The target is a peptidase inhibitor I78 family protein from Xanthomonadaceae, possibly a single domain of it.

Target sequence: MLSGCISSVGPRVSGSGRCSDESLHWAVGQPANEENMRRISRESGAGLVNPIGPDRSVQKDHRDDRLRVFIDANNVIQAARCE

Starting nanobody binder (VHH), numbered sequentially along the chain: EVQLVESGGGLVRAGGSLRLSCAASLRPSVSFILDMGWFRQDPGKEREFVAAINTVTDRTSYPDSVKGRFTISKDNARNAVYLQMNNLKPEDTAVYYCAVGALSRTSGGWSTYWGQGTQVTVSS

This is the structural model for those sequences.
């Protein structure tokens, strides 16, 4: 039973969360709701999870610790990429 | 649907420290805050990312320019985010904005909300 599965170490880390999108193909076609975005956060390990709506352009920069989650007008996930 | 108010800015000498605070006031339609963060901007320049924390995992993100000197933290119960800024340098002078990404239960969609900013000035 995972009752109080509390780490003795607080969540404060000095480094960034490194992003992995290799396990996120399940998310495409799913609603960008709270449950799914929580799961995406945990599975990607990203320090920044950035939802991108259909009308928003993205800056041409790159971060190793950022997941961009592209979402259409119906709040459906179209892509999830570490960039 | 989210109002953000920054505080704690001011004038400090190089090498000094400041602690910025950001208080969020949420309307009932806000169902979830995913990420909280800080950005900064000099006049005439693009807004620069400074720090973020993921509310689910507590993982953080920082650019190399502030890593090791700045620490983001949060208080989920108060919907507040903080930025501890140590060993400040003149290049850290900017208006600092807090930001949150939030999901609305009424629209079903995501939006980014920004504060009005607080000035940080670091003199040599």
């Amino acid at each position: 039973m995972l009752s109080g599965c509390i780490s003795s170490v607080g969540p404060r880390v000095s480094g960034s969360g490194r992003c992995s999108d290799e396990s996120l193909h399940w998310a495409v076609g799913q609603p960008a709701n709270e449950e799914n975005m929580r799961r995406i956060s945990r599975e990607s390990g990203a320090g920044l999870v950035n939802p991108i709506g259909p009308d928003r352009s993205v800056q041409k920069d790159h971060r190793d610790d950022r997941l961009r989650v592209f979402i259409d007008a119906n709040n459906v996930i179209q892509a999830a990429r570490c960039e | 649907e989210v109002q953000l108010v920054e505080s704690g800015g001011g004038l400090v000498r190089a090498g000094g420290s400041l602690r910025l605070s950001c208080a969020a006031s949420l309307r009932p339609s806000v169902s979830f805050i995913l990420d909280m963060g800080w950005f900064r901007q000099d006049p005439g320049k693009e807004r620069e990312f400074v720090a973020a924390i993921n509310t689910v995992t507590d993982r953080t993100s920082y650019p190399d320019s502030v890593k090791g000197r700045f620490t983001i933290s949060k208080d989920n119960a108060r919907n507040a985010v903080y930025l501890q800024m140590n060993n400040l340098k003149p290049e850290d002078t900017a208006v600092y904005y807090c930001a949150v990404g939030a999901l609305s239960r009424t629209s079903g969609g995501w939006s980014t909300y920004w504060g009005q900013g607080t000035q940080v000035t670091v003199s040599s």

All structures and binding outcomes described here were computational predictions, not measurements.

## Trial 1: N54H

With N54H in CDR2 of the binder, the modelled interface deteriorated sharply. N54 had formed a hydrogen bond with target S41, whereas the histidine variant could not be placed reliably on the target. Histidine can also form hydrogen bonds, so the size or geometry of its ring may have been the obstacle. The starting design remained the current lead.

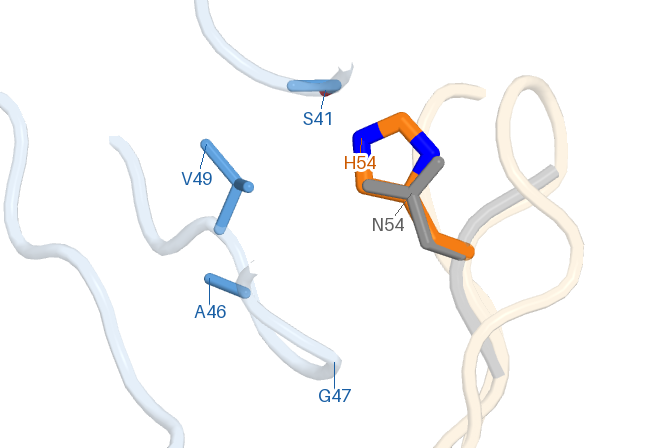
N54H near target S41, A46, G47 and V49, with the variant laid onto the earlier pose (old side chain gray, new one orange, target residues blue). In every panel, a dashed line is a polar contact in that particular model; only those that persist from model to model count as bonds in the text.

## Trial 2: R59S

The CDR2 replacement R59S was predicted to be damaging and was not kept. R59 had rested against target G17 and G45, while serine only grazed these and nearby residues. Binder T60 also lost a hydrogen bond to the backbone of target G15. The long arginine side chain probably covered the exposed backbone of these glycine-rich loops in a way that serine could not.

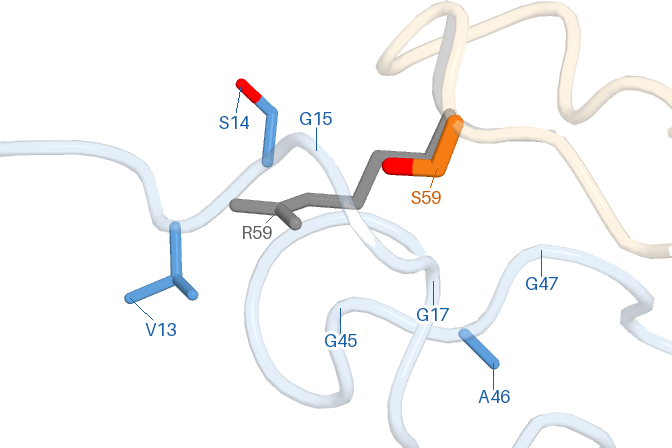
R59S beside target G15, G17, G45 and neighbouring residues.

## Trial 3: V56L

V56L, also in CDR2, was predicted to be severely damaging and was discarded. V56 had sat against R38 and S41 on a target helix, but no dependable binding arrangement emerged with leucine. Both side chains are hydrophobic, which suggested that shape mattered here: leucine is longer and branches farther from the backbone.

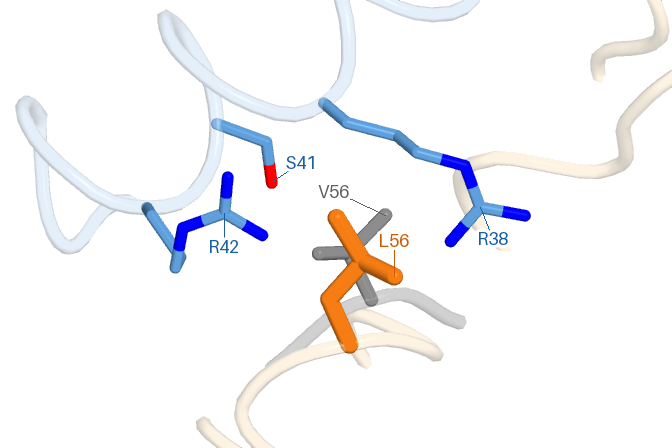
V56L with target R38, S41 and R42.

## Trial 4: F32Y

The modelled interface deteriorated markedly with F32Y in CDR1, and the current lead was unchanged. The F32 ring had lain against target E34 and R38, whose side chains offer nonpolar stems beneath their charged tips. With tyrosine, the position of the binder became uncertain. The added hydroxyl may have lacked room or a hydrogen-bonding partner, although the contacts did not establish this.

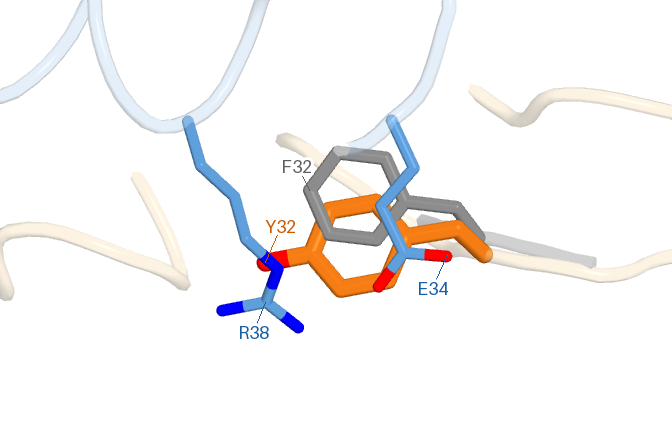
F32Y near target E34 and R38, with the variant laid onto the earlier pose.

## Trial 5: L34R

Another CDR1 replacement, L34R, was predicted to be highly damaging and was dropped. Binder L34 had made hydrophobic contact with V49 and P51 on a target strand, and the arginine variant yielded no trustworthy complex. A long, charged side chain was probably a poor match for this nonpolar patch, which offered little to compensate for burying a charge.

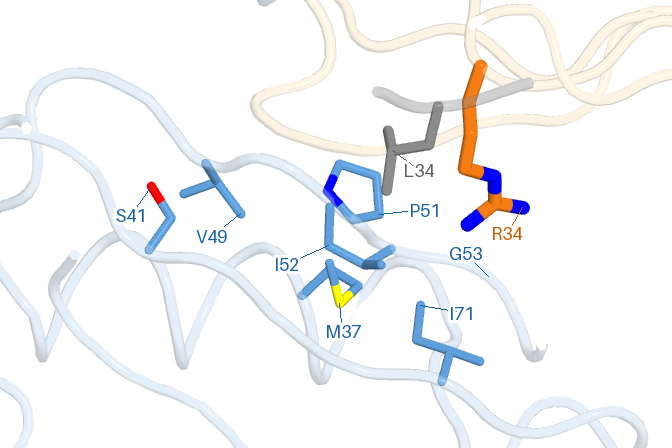
L34R among target M37, V49, P51, I71 and nearby residues.

## Trial 6: A52Q

A52Q in CDR2 caused a large deterioration in the modelled interface and was not retained. Glutamine still contacted target L48, as alanine had, but the binder shifted. Binder D35 lost contact with target L48, binder T57 left target R42, and binder T60 lost a hydrogen bond to the target G15 backbone. The larger side chain appeared to disturb a close fit, with effects well beyond its own position.

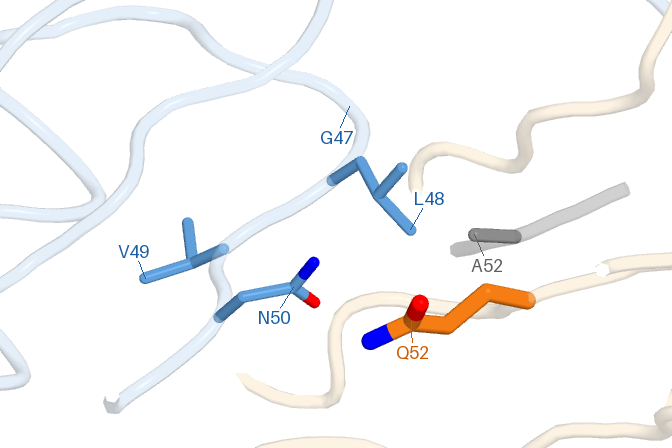
A52Q beside target G47, L48, V49 and N50.

## Trial 7: N54I

N54I was predicted to be strongly damaging, so the current lead kept its asparagine. Isoleucine has no polar group to continue the hydrogen bond with target S41, and the variant had no well-defined placement. Together with N54H, this suggested that the CDR2 site needed both compact size and suitable polar geometry.

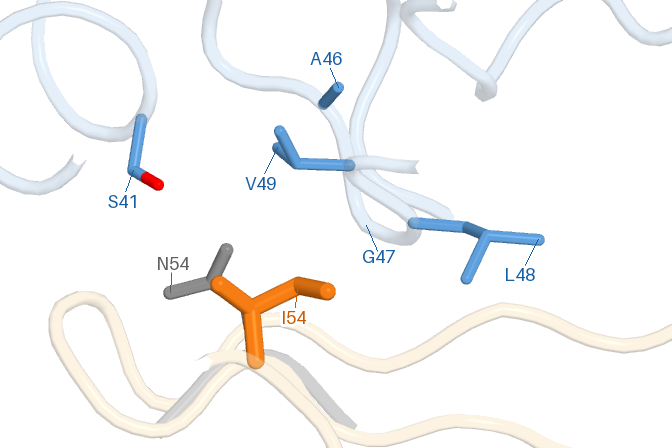
N54I near target S41 and A46 to V49, with the variant laid onto the earlier pose.

## Trial 8: T60P

The modelled interface deteriorated with T60P in CDR2, and the replacement was set aside. T60 had hydrogen-bonded to the backbone of target G15 and paired through its own backbone with target G17. Proline made no persistent target contact, and binder T57 and R59 lost their contacts with target R42 and G45, respectively. Proline lacks a backbone NH and restricts the chain, either of which could have disrupted the pairing.

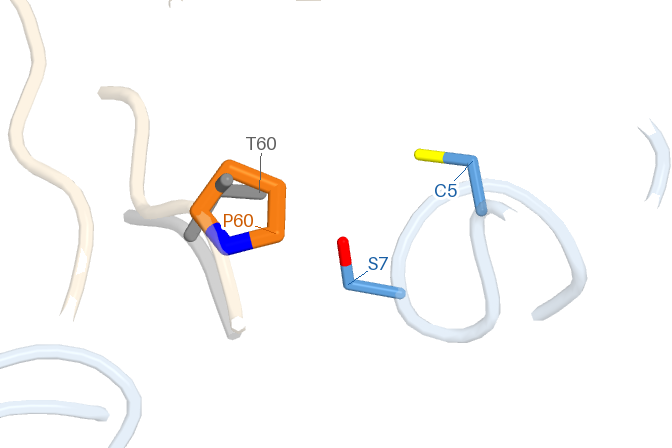
T60P with target C5 and S7, with the old binder laid onto the new pose.

## Trial 9: T60V

T60V was predicted to be tolerated, with essentially no change, and did not displace the current lead. Valine gave up the threonine hydroxyl but lay against target G15 and formed backbone hydrogen bonds with both target G15 and G17. Set against the proline result, this implied that backbone pairing mattered more than the hydroxyl at this position.

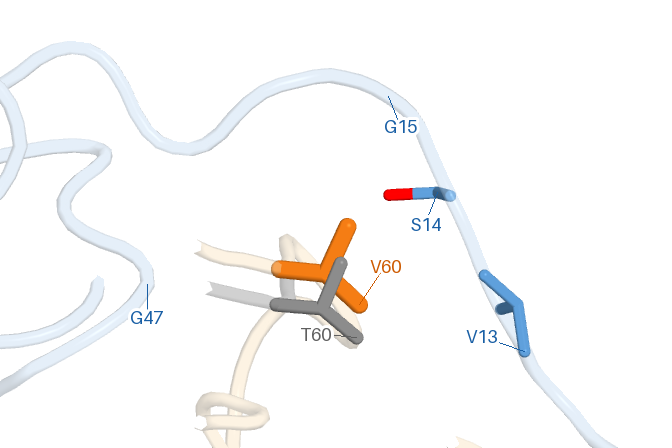
T60V beside target V13, S14, G15 and G47.

## Trial 10: D58E

The modelled interface fared about the same with D58E in CDR2, which was not carried forward. D58 had no lasting contact with the target, while the longer glutamate reached target R12 and formed a salt bridge. Exposed salt bridges often contribute little because water competes for both charges, which may explain the lack of predicted benefit.

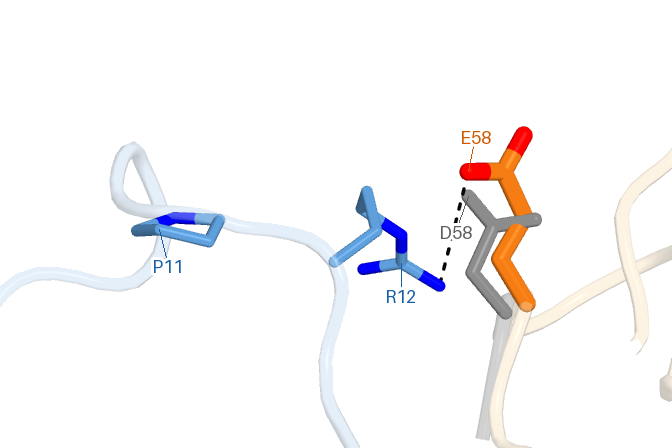
D58E with target P11 and R12.

## Trial 11: A52K

A52K was predicted to be very damaging and was rejected. The contact between binder A52 and target L48 gave way to a complex that could not be modelled with confidence. Lysine and glutamine are both much longer and more polar than alanine, so their shared outcome pointed to a tight, nonpolar space against L48.

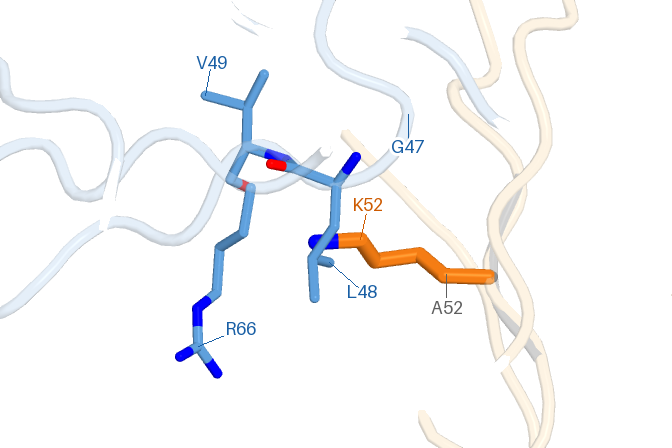
A52K near target G47, L48, V49 and R66, with the variant laid onto the earlier pose.

## Trial 12: G109S

With G109S in CDR3, the modelled interface improved, and this variant became the current lead. Glycine and serine both made only glancing contact with target N75, so the contacts did not explain the gain. Serine is less flexible than glycine and may have steadied the loop between binder G108, whose backbone bonded to target N75, and binder W110.

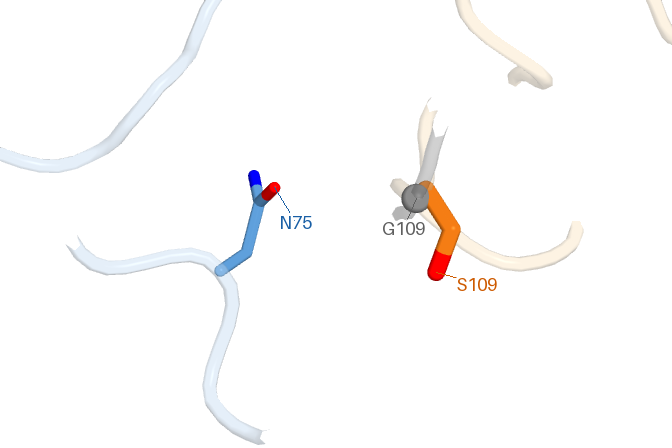
G109S next to target N75.

## Trial 13: L103P

L103P, made in CDR3 of the G109S design, was predicted to be damaging and was not adopted. L103 had covered target N33 and E34, whereas proline had no stable contact. Elsewhere, binder S31 gained a hydrogen bond to target E34, binder F32 reached target M37, and binder N54 bonded to the target A46 backbone, while binder T57 lost contact with target S41. The gains apparently did not offset the lost packing or a possible change in loop shape.

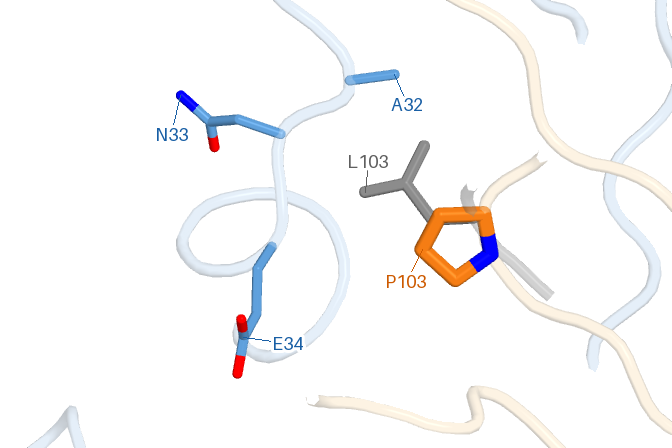
L103P with target A32, N33 and E34.

## Trial 14: W110Y

The modelled interface deteriorated greatly with W110Y in CDR3, and tryptophan was retained. W110 had donated a hydrogen bond to the backbone of target A32 and nestled against target M37, P51 and I71. Tyrosine kept the M37 and P51 contacts but lost those with A32 and I71. Binder D35 and T57 also lost contact with target L48 and S41, respectively, and binder N54 lost a backbone hydrogen bond with target G47. The indole probably served as an anchor, combining a broad hydrophobic surface with a well-placed NH.

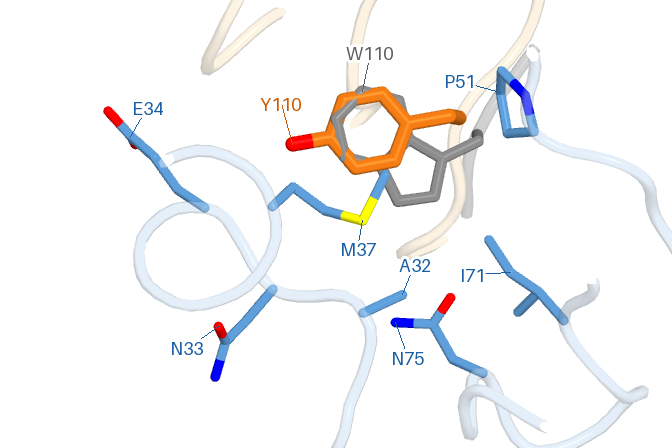
W110Y among target A32, M37, P51, I71 and nearby residues.

## Trial 15: D35N

D35N in CDR1 was predicted to be advantageous and joined G109S in the current lead. Both aspartate and asparagine contacted target L48 and hydrogen-bonded to the backbone of target V49, so the contacts alone did not account for the difference. A neutral amide is generally less costly to bury than a carboxylate, and it can donate as well as accept hydrogen bonds. Either property could have suited this largely nonpolar strand.

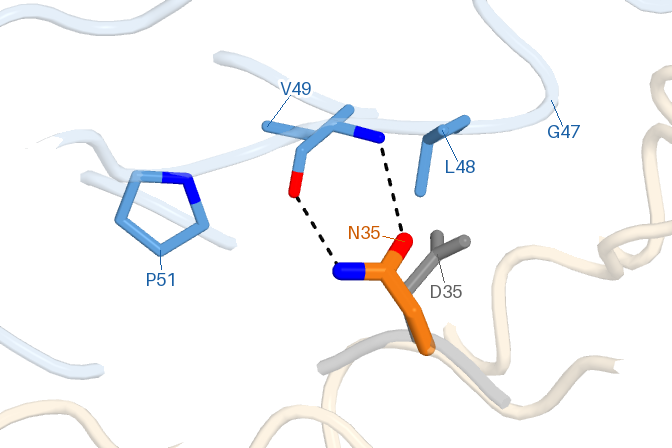
D35N beside target G47, L48, V49 and P51.

## Trial 16: N54K

N54K in CDR2 led to a steep deterioration of the modelled interface and was not kept. In the current lead, N54 hydrogen-bonded to target S41 and engaged target G47 through both packing and a backbone hydrogen bond. The lysine variant gave no credible binding geometry. Aromatic, aliphatic and charged replacements had all been predicted to be damaging here, consistent with a confined polar site fitted to asparagine.

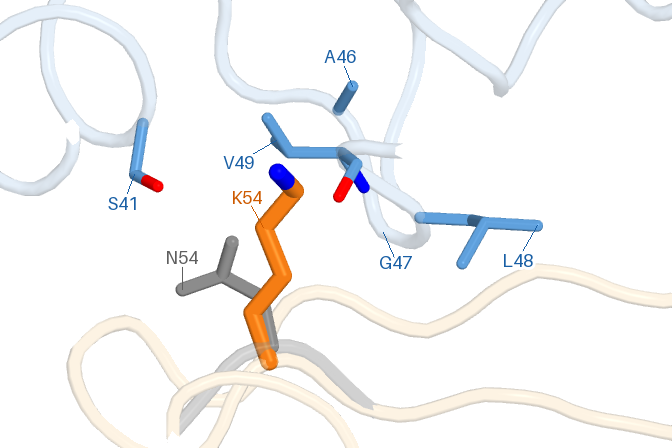
N54K near target S41 and A46 to V49, with the variant laid onto the earlier pose.

## Trial 17: G101L

G101L in CDR3 was predicted to be tolerated but left the outcome about level, so the current lead stood. G101 had made no consistent target contact. Leucine reached target P51, and binder N35 gained a hydrogen bond to the backbone of target G47. The site evidently had room for a larger residue, but it was unclear why the added contacts brought no predicted benefit.

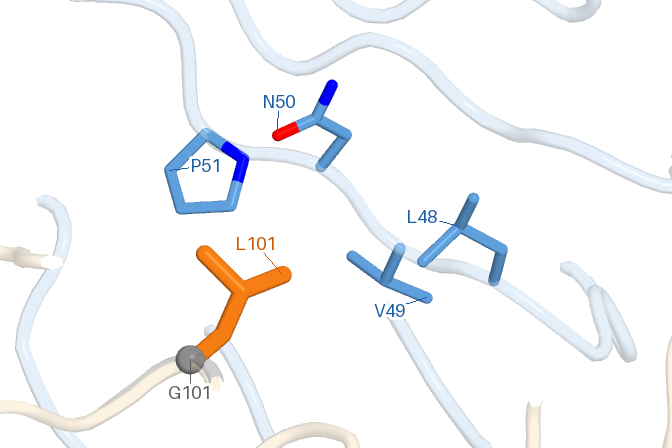
G101L with target L48, V49, N50 and P51.

## Resulting design and interface preferences

The best design carried D35N+G109S. Its interface was modelled with confidence and was predicted to be far better than that of the starting design.

Final sequence: EVQLVESGGGLVRAGGSLRLSCAASLRPSVSFILNMGWFRQDPGKEREFVAAINTVTDRTSYPDSVKGRFTISKDNARNAVYLQMNNLKPEDTAVYYCAVGALSRTSGSWSTYWGQGTQVTVSS

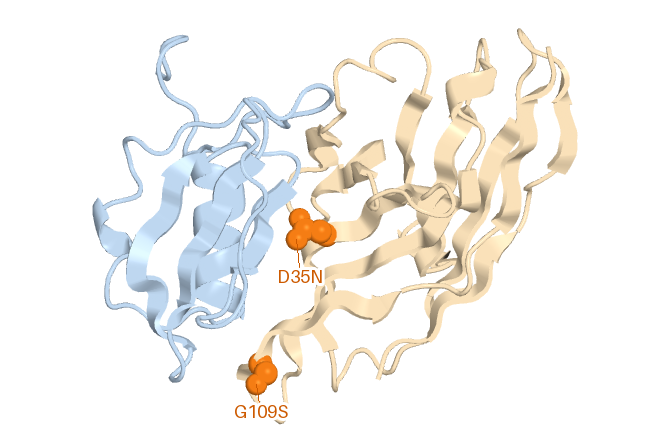
The whole final complex, with the target pale blue, the binder pale orange and the side chains that differ from the start as orange spheres.

The predictions favored a binder that covered the target's nonpolar surface with closely fitted side chains. Binder W110 lay against target M37 and P51 while bonding to the A32 backbone, binder L34 met target M37 and V49, and the small binder A52 sat against target L48. Beside that same strand, neutral N35 was preferred to aspartate. Along the target helix and its approach, the favored binder residues were an unsubstituted aromatic ring at F32, a compact branched side chain at V56 and leucine at position 103.

The polar part of the modelled interface favored asparagine at binder position 54 for target S41 and G47, and the long R59 over the target's glycine-rich loops. Position 60 needed a backbone able to pair with target G15 and G17, which threonine or valine supplied. Serine was preferred to glycine at 109. Binder F49, S61 and Y62 contacted the region of target L48, R63 and D65, and binder R105 formed a salt bridge with target E34, but these positions were not varied.

The predictions argued against larger side chains at binder positions 32, 52 and 56, replacing N54, a positive charge at 34, smaller residues at 59 and 110, and proline at 60 or 103. New contacts at 58 and 101 brought no clear gain. Overall, they favored small changes that preserved the existing fit and backbone hydrogen bonds.